Variants of a nanobody against an Actinomadura I36 protein

The target is a peptidase inhibitor family I36 protein from Actinomadura.

Target sequence: MTVIMAATMGAALPPGAPSVPSTSPSVPHENYGNVGDIPKCRPGHVCAAVAYDGKYHVFDFYRYGTYRLSNWRGRGALVNEQAGGAAARIYDRSGAETACVAAGTATAGADWNRAAKIKLTTVRC

Starting nanobody, numbered sequentially along the chain: QLQLVESGGGLVQAGGSMRLSCAASRNGDFASMGWHRQAPGKQRELVAKIVFARINYADSVKGRFTISRDNTKNTVYLQMNSLKVEDTAVYYCAAFDLPPGPDYWGQGTQVTVSS

Backbone model:
């Protein structure tokens, strides 16, 4: 499913609409109006929240690998519900690691303005 | 500027209960709120935090303390049961959990547990 399909379900996107946060490869995601509406991240998953158009856009990562971030701006959160010593790592555009979020932990100060990639890996922080 | 205001501290006997509250001075979405404490002569330590629906507790308080959040306000609570003398500390509310730690801190509220 593409952003274009979502726009045709109720209204077309206006000309000049803000660029929607996305990942490559794509992952499931949903928007929430309030922090209290965001559901618990599923066991074994990593969930990252980025502000977009007055809402939280929450991306749900499961498979190990590297995900490129597009149009992620502002400050947000990453919750790591992976098991064992698995880690979620954030890299900037130069390839430097800016954060490592251990399994069973979370951060709510991720700087998405700098972030270029999230990597899910079995290598401990 | 964001301000965090703690309330509910004071003196309590060992085995007793106490509830702390922390309110943000402005409406806003906070992905993380939590509590830290600092006992005399010790480093400040995490007590409990909540990031969305993820809750973490320090091992020393698990089963005795419960963190919760007001769904309609940027207010976080800490229910402290079965209090021990070693829980005596200044308790600080904290928000925005950036590595290596929170961006914003309250002024602290004293909790004193007497034997």
């Amino acid at each position: 499913m593409t952003v274009i399909m979502a726009a045709t379900m109720g209204a077309a996107l206006p000309p000049g609409a803000p660029s929607v946060p996305s990942t490559s490869p794509s992952v499931p995601h949903e928007n929430y109006g309030n922090v209290g509406d965001i559901p618990k991240c599923r066991p074994g998953h990593v969930c990252a929240a980025v502000a977009y158009d007055g809402k939280y856009h929450v991306f749900d990562f499961y498979r190990y690998g590297t995900y490129r971030l597009s149009n992620w701006r502002g400050r947000g959160a990453l919750v790591n519900e992976q098991a064992g010593g698995a880690a979620a790592r954030i890299y900037d555009r130069s390839g430097a690691e800016t954060a490592c979020v251990a399994a069973g932990t979370a951060t709510a100060g991720a700087d998405w303005n700098r972030a270029a990639k999230i990597k899910l890996t079995t290598v401990r922080c | 500027q964001l301000q965090l205001v703690e309330s509910g501290g004071g003196l309590v006997q060992a085995g007793g209960s106490m509830r702390l509250s922390c309110a943000a001075s402005r409406n806003g979405d906070f992905a993380s709120m939590g509590w830290h404490r600092q006992a005399p002569g010790k480093q400040r330590e995490l007590v409990a935090k909540i990031v969305f629906a993820r809750i973490n507790y320090a091992d020393s308080v698990k089963g005795r303390f419960t963190i919760s959040r007001d769904n309609t306000k940027n207010t976080v609570y800490l229910q402290m049961n079965s209090l021990k003398v070693e829980d005596t500390a200044v308790y600080y509310c904290a928000a925005f959990d950036l590595p290596p730690g929170p961006d914003y801190w309250g002024q602290g509220t004293q909790v004193t547990v007497s034997s």

All structures here are models, and the effects on binding are estimates that no experiment has tested.

Step 1. In the binder's CDR3, L98 rests on target G109 and P100 has no lasting contact. What do L98M and P100V do together?

Result: Computed binding goes up, and this variant becomes the parent, the design on which further changes are made. M98 lies against target A49, V50, A51, Y56 and G76, while V100 stays free. Reaching this largely nonpolar patch probably helps, but either change could be responsible.

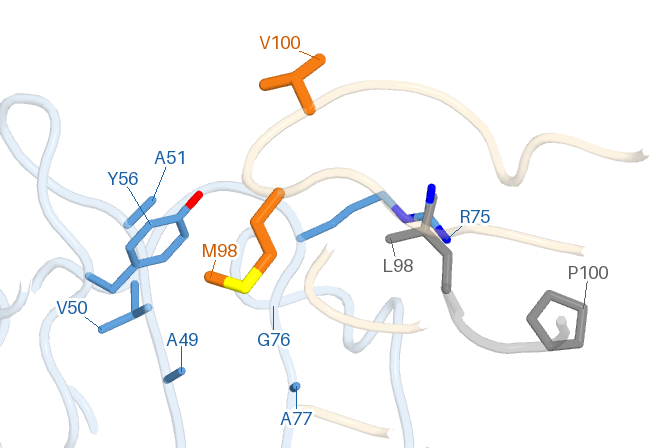
L98M and P100V near target A49, A51 and Y56, with the old binder laid onto the new pose (old side chains gray, new orange, target blue). These views use one predicted model apiece and draw its polar contacts as dashes; the description keeps to bonds found in a majority of the models.

Step 2. Binder F30, in CDR1, only grazes target V35. How does F30Y fare?

Result: Computed binding is about level, so the parent stays. Y30 also just brushes V35, apparently giving its hydroxyl little to do.

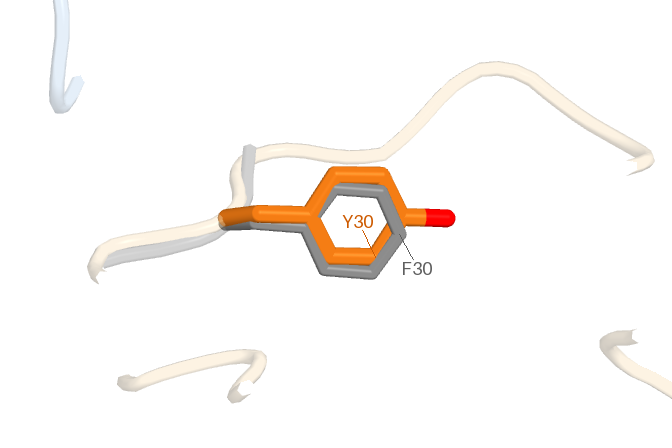
F30Y, with no target residue near enough to draw.

Step 3. Binder A53 in CDR2 touches target K40, and F96 in CDR3 touches target R75, G76, A108 and G109. What follows from A53D with F96N?

Result: The variant is far less likely to bind, by the model, and is dropped. It has no reliable pose, so contacts cannot show which change is at fault.

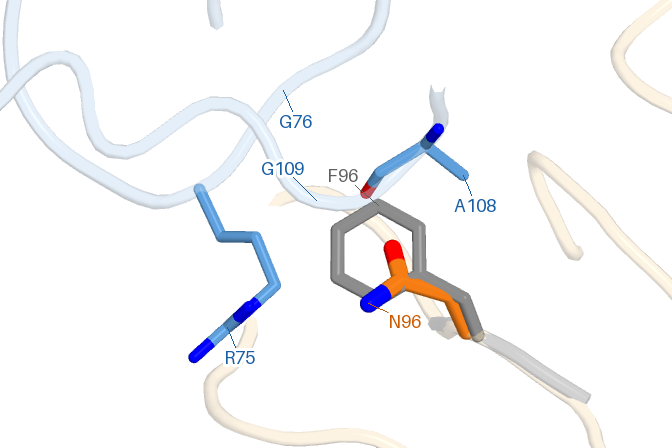
F96N with target R75, G76, A108 and G109.

Step 4. In CDR2, K49 hydrogen-bonds to the backbone of target A106, and V51 sits against target A106 and A108. What about K49F with V51I?

Result: The pair is expected to hurt and is not kept. F49 hardly reaches A106, I51 meets target A77 and A108, and binder N56 loses its bond to target G104. A phenyl ring cannot replace lysine's hydrogen bond, though I51 may share the blame.

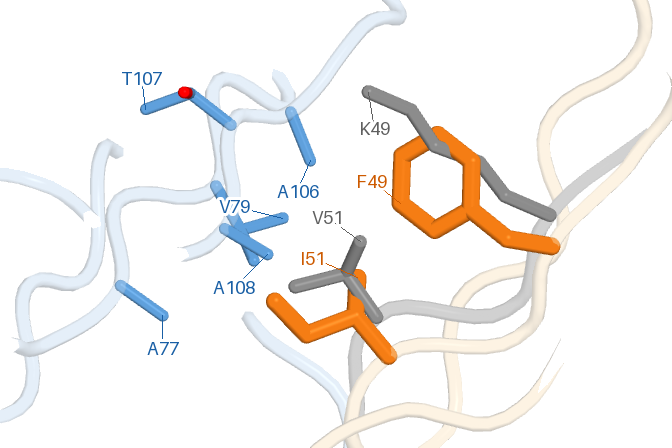
K49F and V51I beside target A77, A106 and A108.

Step 5. Binder M98 spans target A49, V50, A51, Y56 and G76. How does M98F compare?

Result: Computed binding goes down, and M98 stays. F98 retains only Y56, suggesting that a rigid ring fits this patch less well.

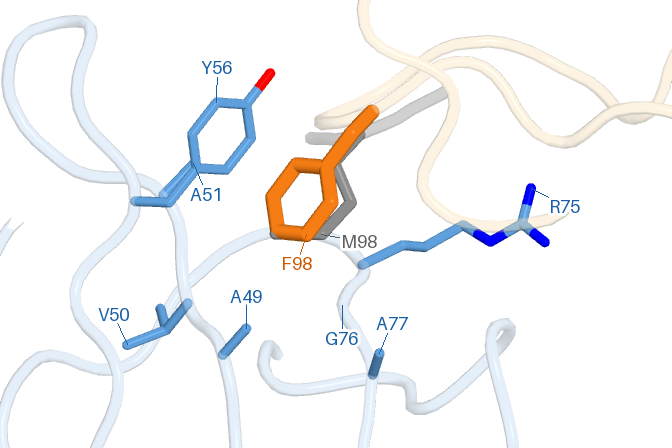
M98F among target A49, A51, Y56 and G76.

Step 6. In CDR1, D29 touches target N34 and hydrogen-bonds to target Y56 and the V35 backbone, while S32 skims target A108. What do D29G and S32E do?

Result: They are predicted to improve binding and pass into the parent. G29 and E32 touch the target only lightly. Binder D97 gains a backbone hydrogen bond to target R75, but other packing is lost, so the contacts offer no clear explanation.

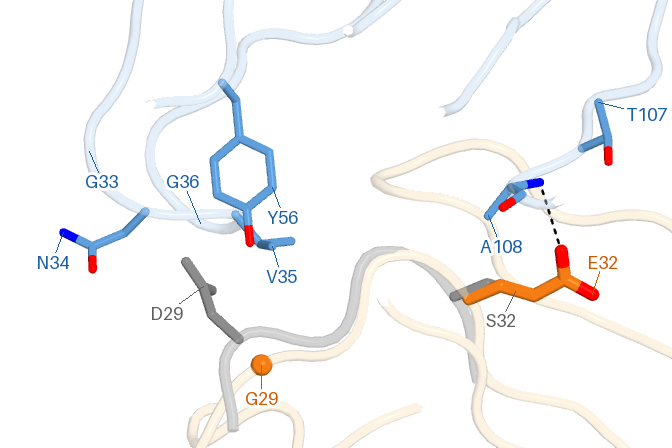
D29G and S32E with target N34, V35, Y56, T107 and A108.

Step 7. Binder V51 now rests on target A106. What is the effect of V51H?

Result: Computed binding falls sharply, and valine is retained. No dependable pose emerges. Histidine may be too large or too polar to sit against this target strand.

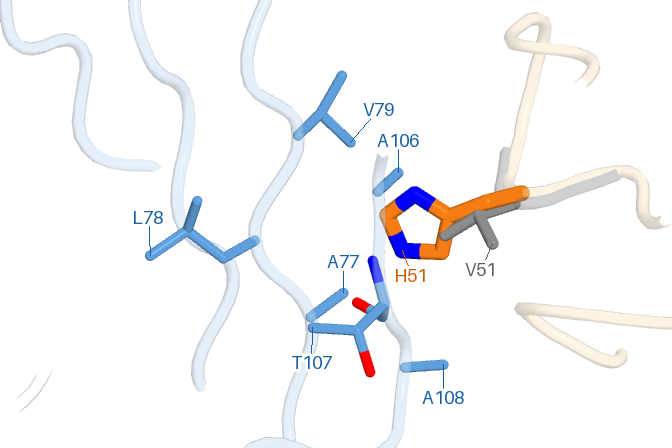
V51H laid onto the earlier design's pose, near target A77, V79 and A106.

Step 8. Binder M98 still covers target A49, V50, A51, Y56 and G76. What happens with M98L?

Result: The change is expected to help and is carried forward. L98 contacts target A49, Y56, R75 and G76. Binder G28 gains a backbone hydrogen bond with target V35, and binder D97 bonds to target Y56. Leucine now reaches a patch it missed at the start, which hints that P100V mattered in step 1.

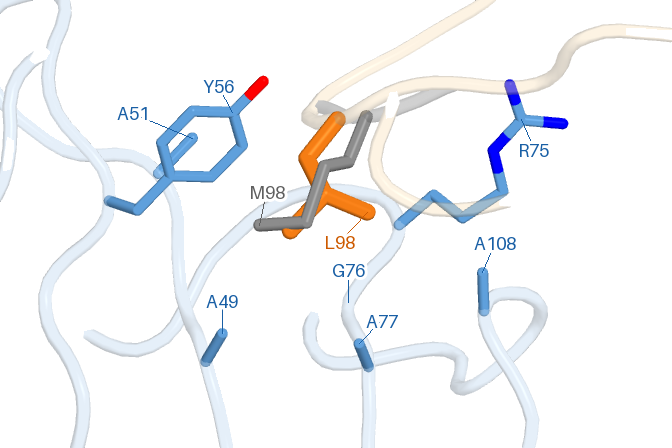
M98L among target A49, Y56, R75 and G76.

Step 9. F52 in CDR2 nestles among target V35, I38, A49 and A77. How does F52Y fare?

Result: By the model, this variant is much less likely to bind, and F52 stays. There is no trustworthy pose to inspect, but burying a hydroxyl among nonpolar side chains is probably costly.

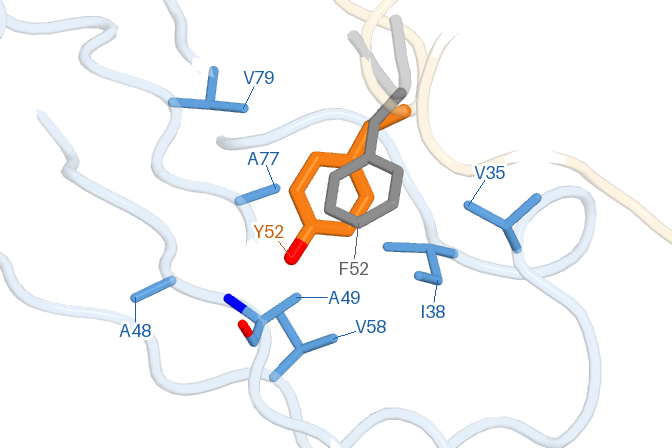
F52Y with target V35, I38, A49 and A77.

Step 10. R26 in CDR1 has no stable contact, while binder L98 touches target A49, Y56, R75 and G76. What comes of R26I with L98V?

Result: The pair is predicted to impair binding severely and is set aside. I26 remains unengaged, V98 misses A49, and binder G28 loses its bond to target V35. Valine may be too short, although its effect is not isolated.

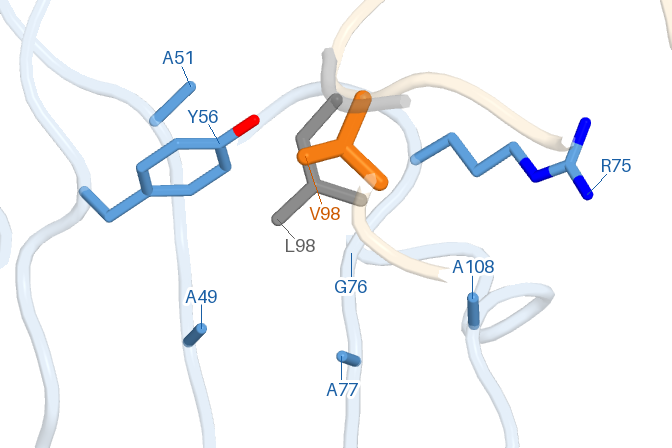
L98V near target A49, Y56, R75 and G76.

Step 11. P99 in CDR3 touches target A51 and shares a backbone hydrogen bond with target R75. What does P99I do?

Result: Computed binding rises, giving a new parent. I99 lies along target G54, K55 and Y56, and binder L98 adds target V50 and A77. The broader packing seems to outweigh the hydrogen bonds given up.

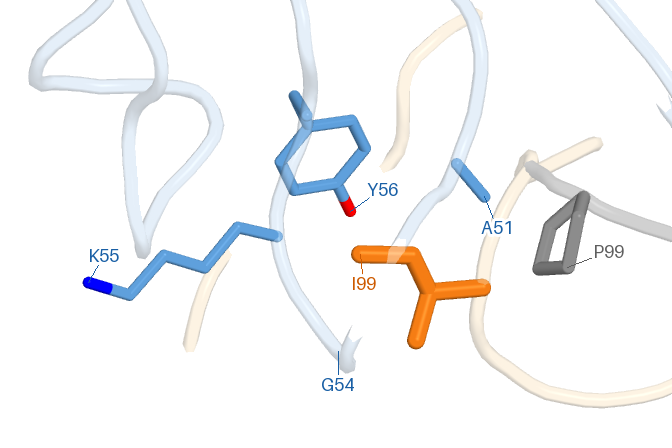
P99I by target A51, G54, K55 and Y56, with the old binder laid onto the new pose.

Step 12. Binder E32 now hydrogen-bonds to the backbone of target A108, and binder F52 sits among target V35, I38, A49 and A77. What about E32V with F52Y?

Result: The combination is expected to hurt badly and is discarded. The model cannot place it reliably. F52Y did the same alone, so little can be learned about E32V.

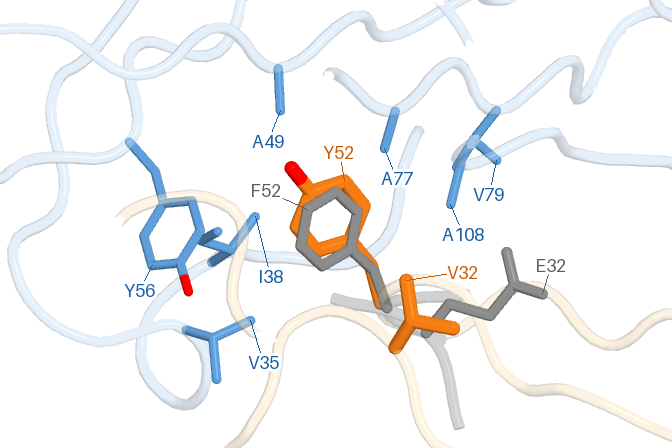
E32V and F52Y with target V35, I38, A49, A77 and A108.

Step 13. G28 in CDR1 brushes target N34 and V35, while binder V51 meets target A106 and T107. How do G28R and V51I fare?

Result: Computed binding drops steeply, and the parent stands. R28 bonds to the backbone of target G54 and I51 adds target A108, but binder E32 and K49 lose their bonds to the target backbone. Extra bulk at 51 may disturb its neighbors, consistent with steps 4 and 7, though R28 could contribute.

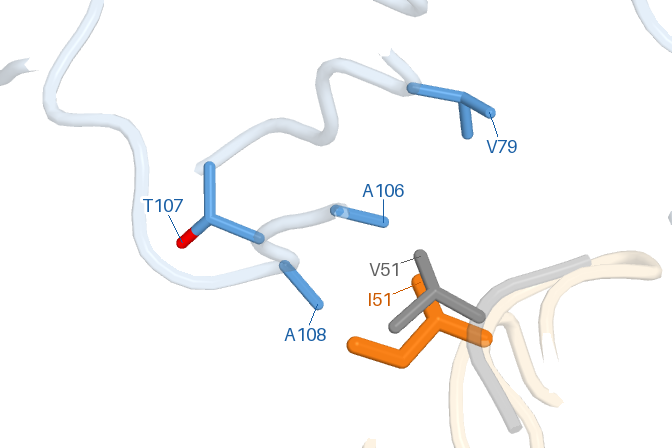
V51I beside target V79, A106, T107 and A108.

Step 14. Binder E32 and K49 hydrogen-bond to the target backbone at A108 and A106, respectively. What follows from E32I with K49V?

Result: The model makes binding far less likely, so neither is kept. I32 touches A108 without bonding, V49 loses steady contact, and binder N56 loses its bond to target G104. This stretch of backbone appears to need polar partners.

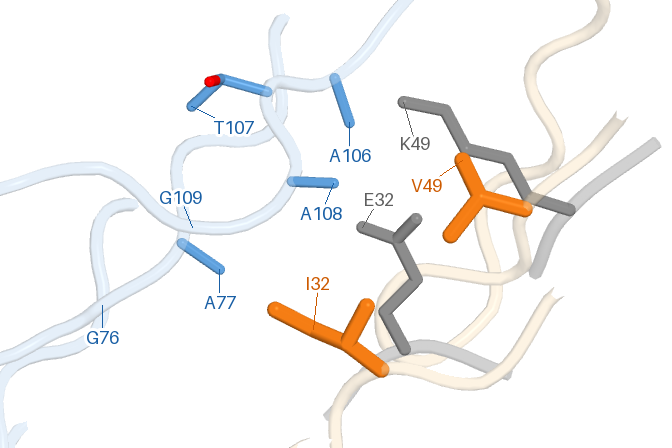
E32I and K49V near target A106, T107 and A108.

Step 15. Binder I99 lies on target G54, K55 and Y56. What is the effect of I99R?

Result: It is predicted to impair binding greatly, and isoleucine stays. R99 touches target A51 and hydrogen-bonds to Y56, but binder L98 loses target A49 and V50. The new bond probably cannot repay the disrupted packing next door.

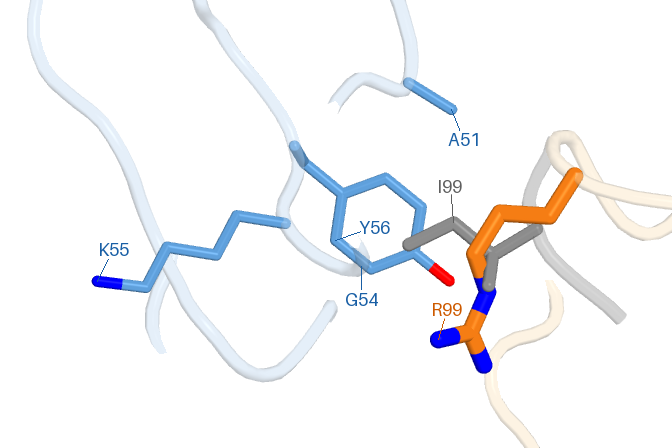
I99R with target A51, G54, K55 and Y56.

Step 16. D97 in CDR3 leans on and hydrogen-bonds to target Y56, while binder I99 covers target G54 through Y56. What do D97W and I99W do?

Result: Computed binding goes far down, leaving the parent in place. No credible pose is found. Two tryptophans may overcrowd the space around Y56.

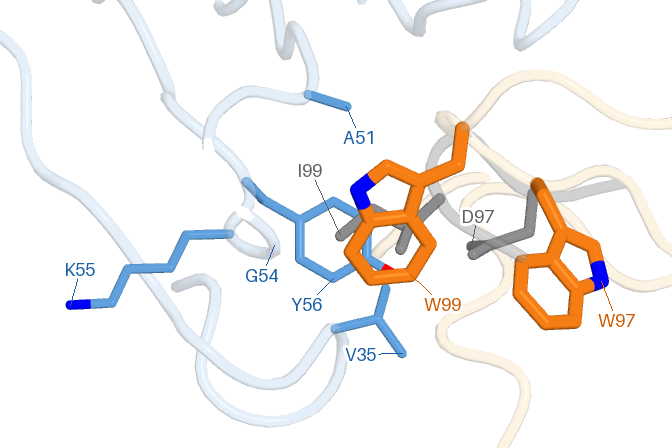
D97W and I99W near target V35, G54, K55 and Y56.

Step 17. Binder R26 now just reaches target Y56. How does R26Y compare?

Result: It is expected to make little difference and is not adopted. Y26 has no persistent contact, as suits a position at the margin of the interface.

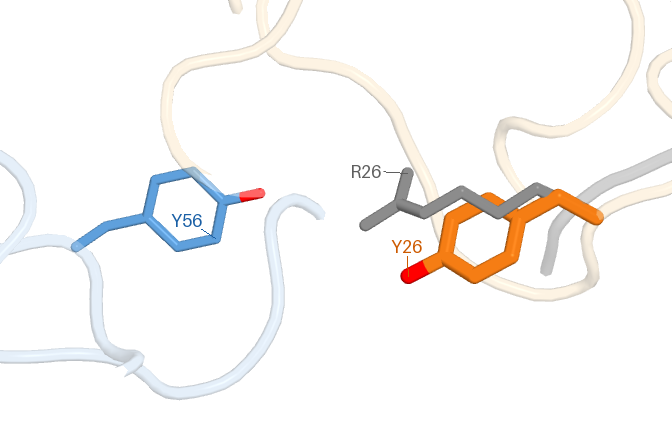
R26Y with target Y56.

Step 18. Binder D97 holds target Y56 through packing and a hydrogen bond. What happens with D97G?

Result: The change is expected to hurt greatly and is rejected. G97 merely grazes target R75, and binder L98 loses target V50. Removing the bond to Y56 and loosening the loop are both plausible causes.

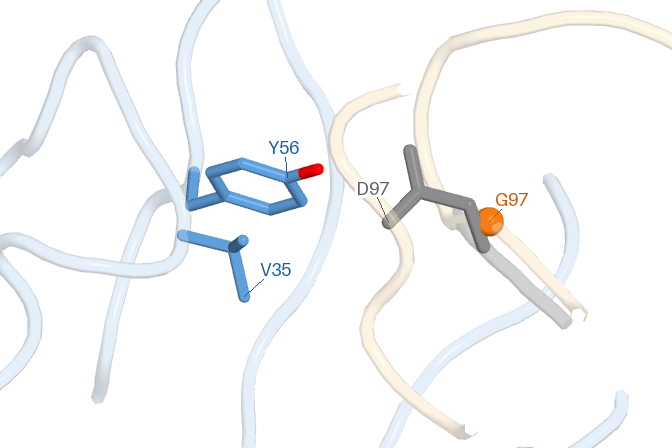
D97G with target V35 and Y56.

The best design overall is the parent from step 11, which by the model is far more likely to bind than the start. It carries D29G, S32E, P99I and P100V, with leucine back at 98.

Final sequence: QLQLVESGGGLVQAGGSMRLSCAASRNGGFAEMGWHRQAPGKQRELVAKIVFARINYADSVKGRFTISRDNTKNTVYLQMNSLKVEDTAVYYCAAFDLIVGPDYWGQGTQVTVSS

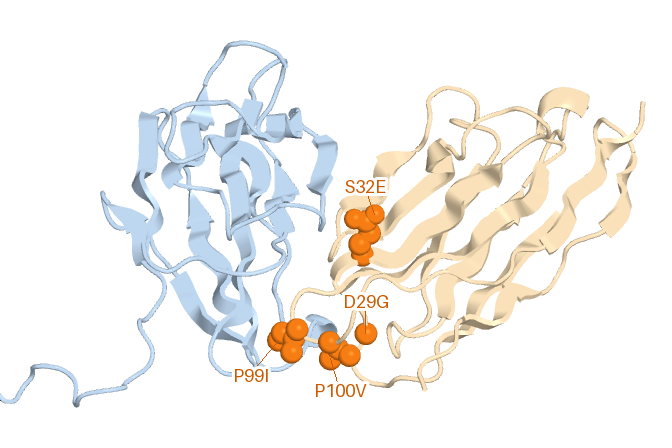
The final complex, with the target pale blue, the binder pale orange and side chains that differ from the start as orange spheres.

The predictions favor a binder with nonpolar anchors in CDR2 and CDR3. Phenylalanine at 52 suits target V35, I38, A49 and A77. Leucine at 98 and isoleucine at 99 suit the surface around target Y56, to which binder D97 hydrogen-bonds. A compact valine at 51 fits against target A106 and T107, and binder F96 rests on target R75.

Around these anchors, the models favor polar side chains. Binder E32, K49 and N56 bond to the target backbone between G104 and A108. Binder R54 and D103 form salt bridges with target E81 and R75, respectively, though no step varies them.

The predictions argue against a hydroxyl at 52, a larger residue at 51, phenylalanine at 98, arginine at 99 and glycine at 97. Paired changes also caution against valine at 98 and nonpolar residues at 32 and 49. The peripheral binder positions 26 and 30 accept tyrosine with little predicted effect.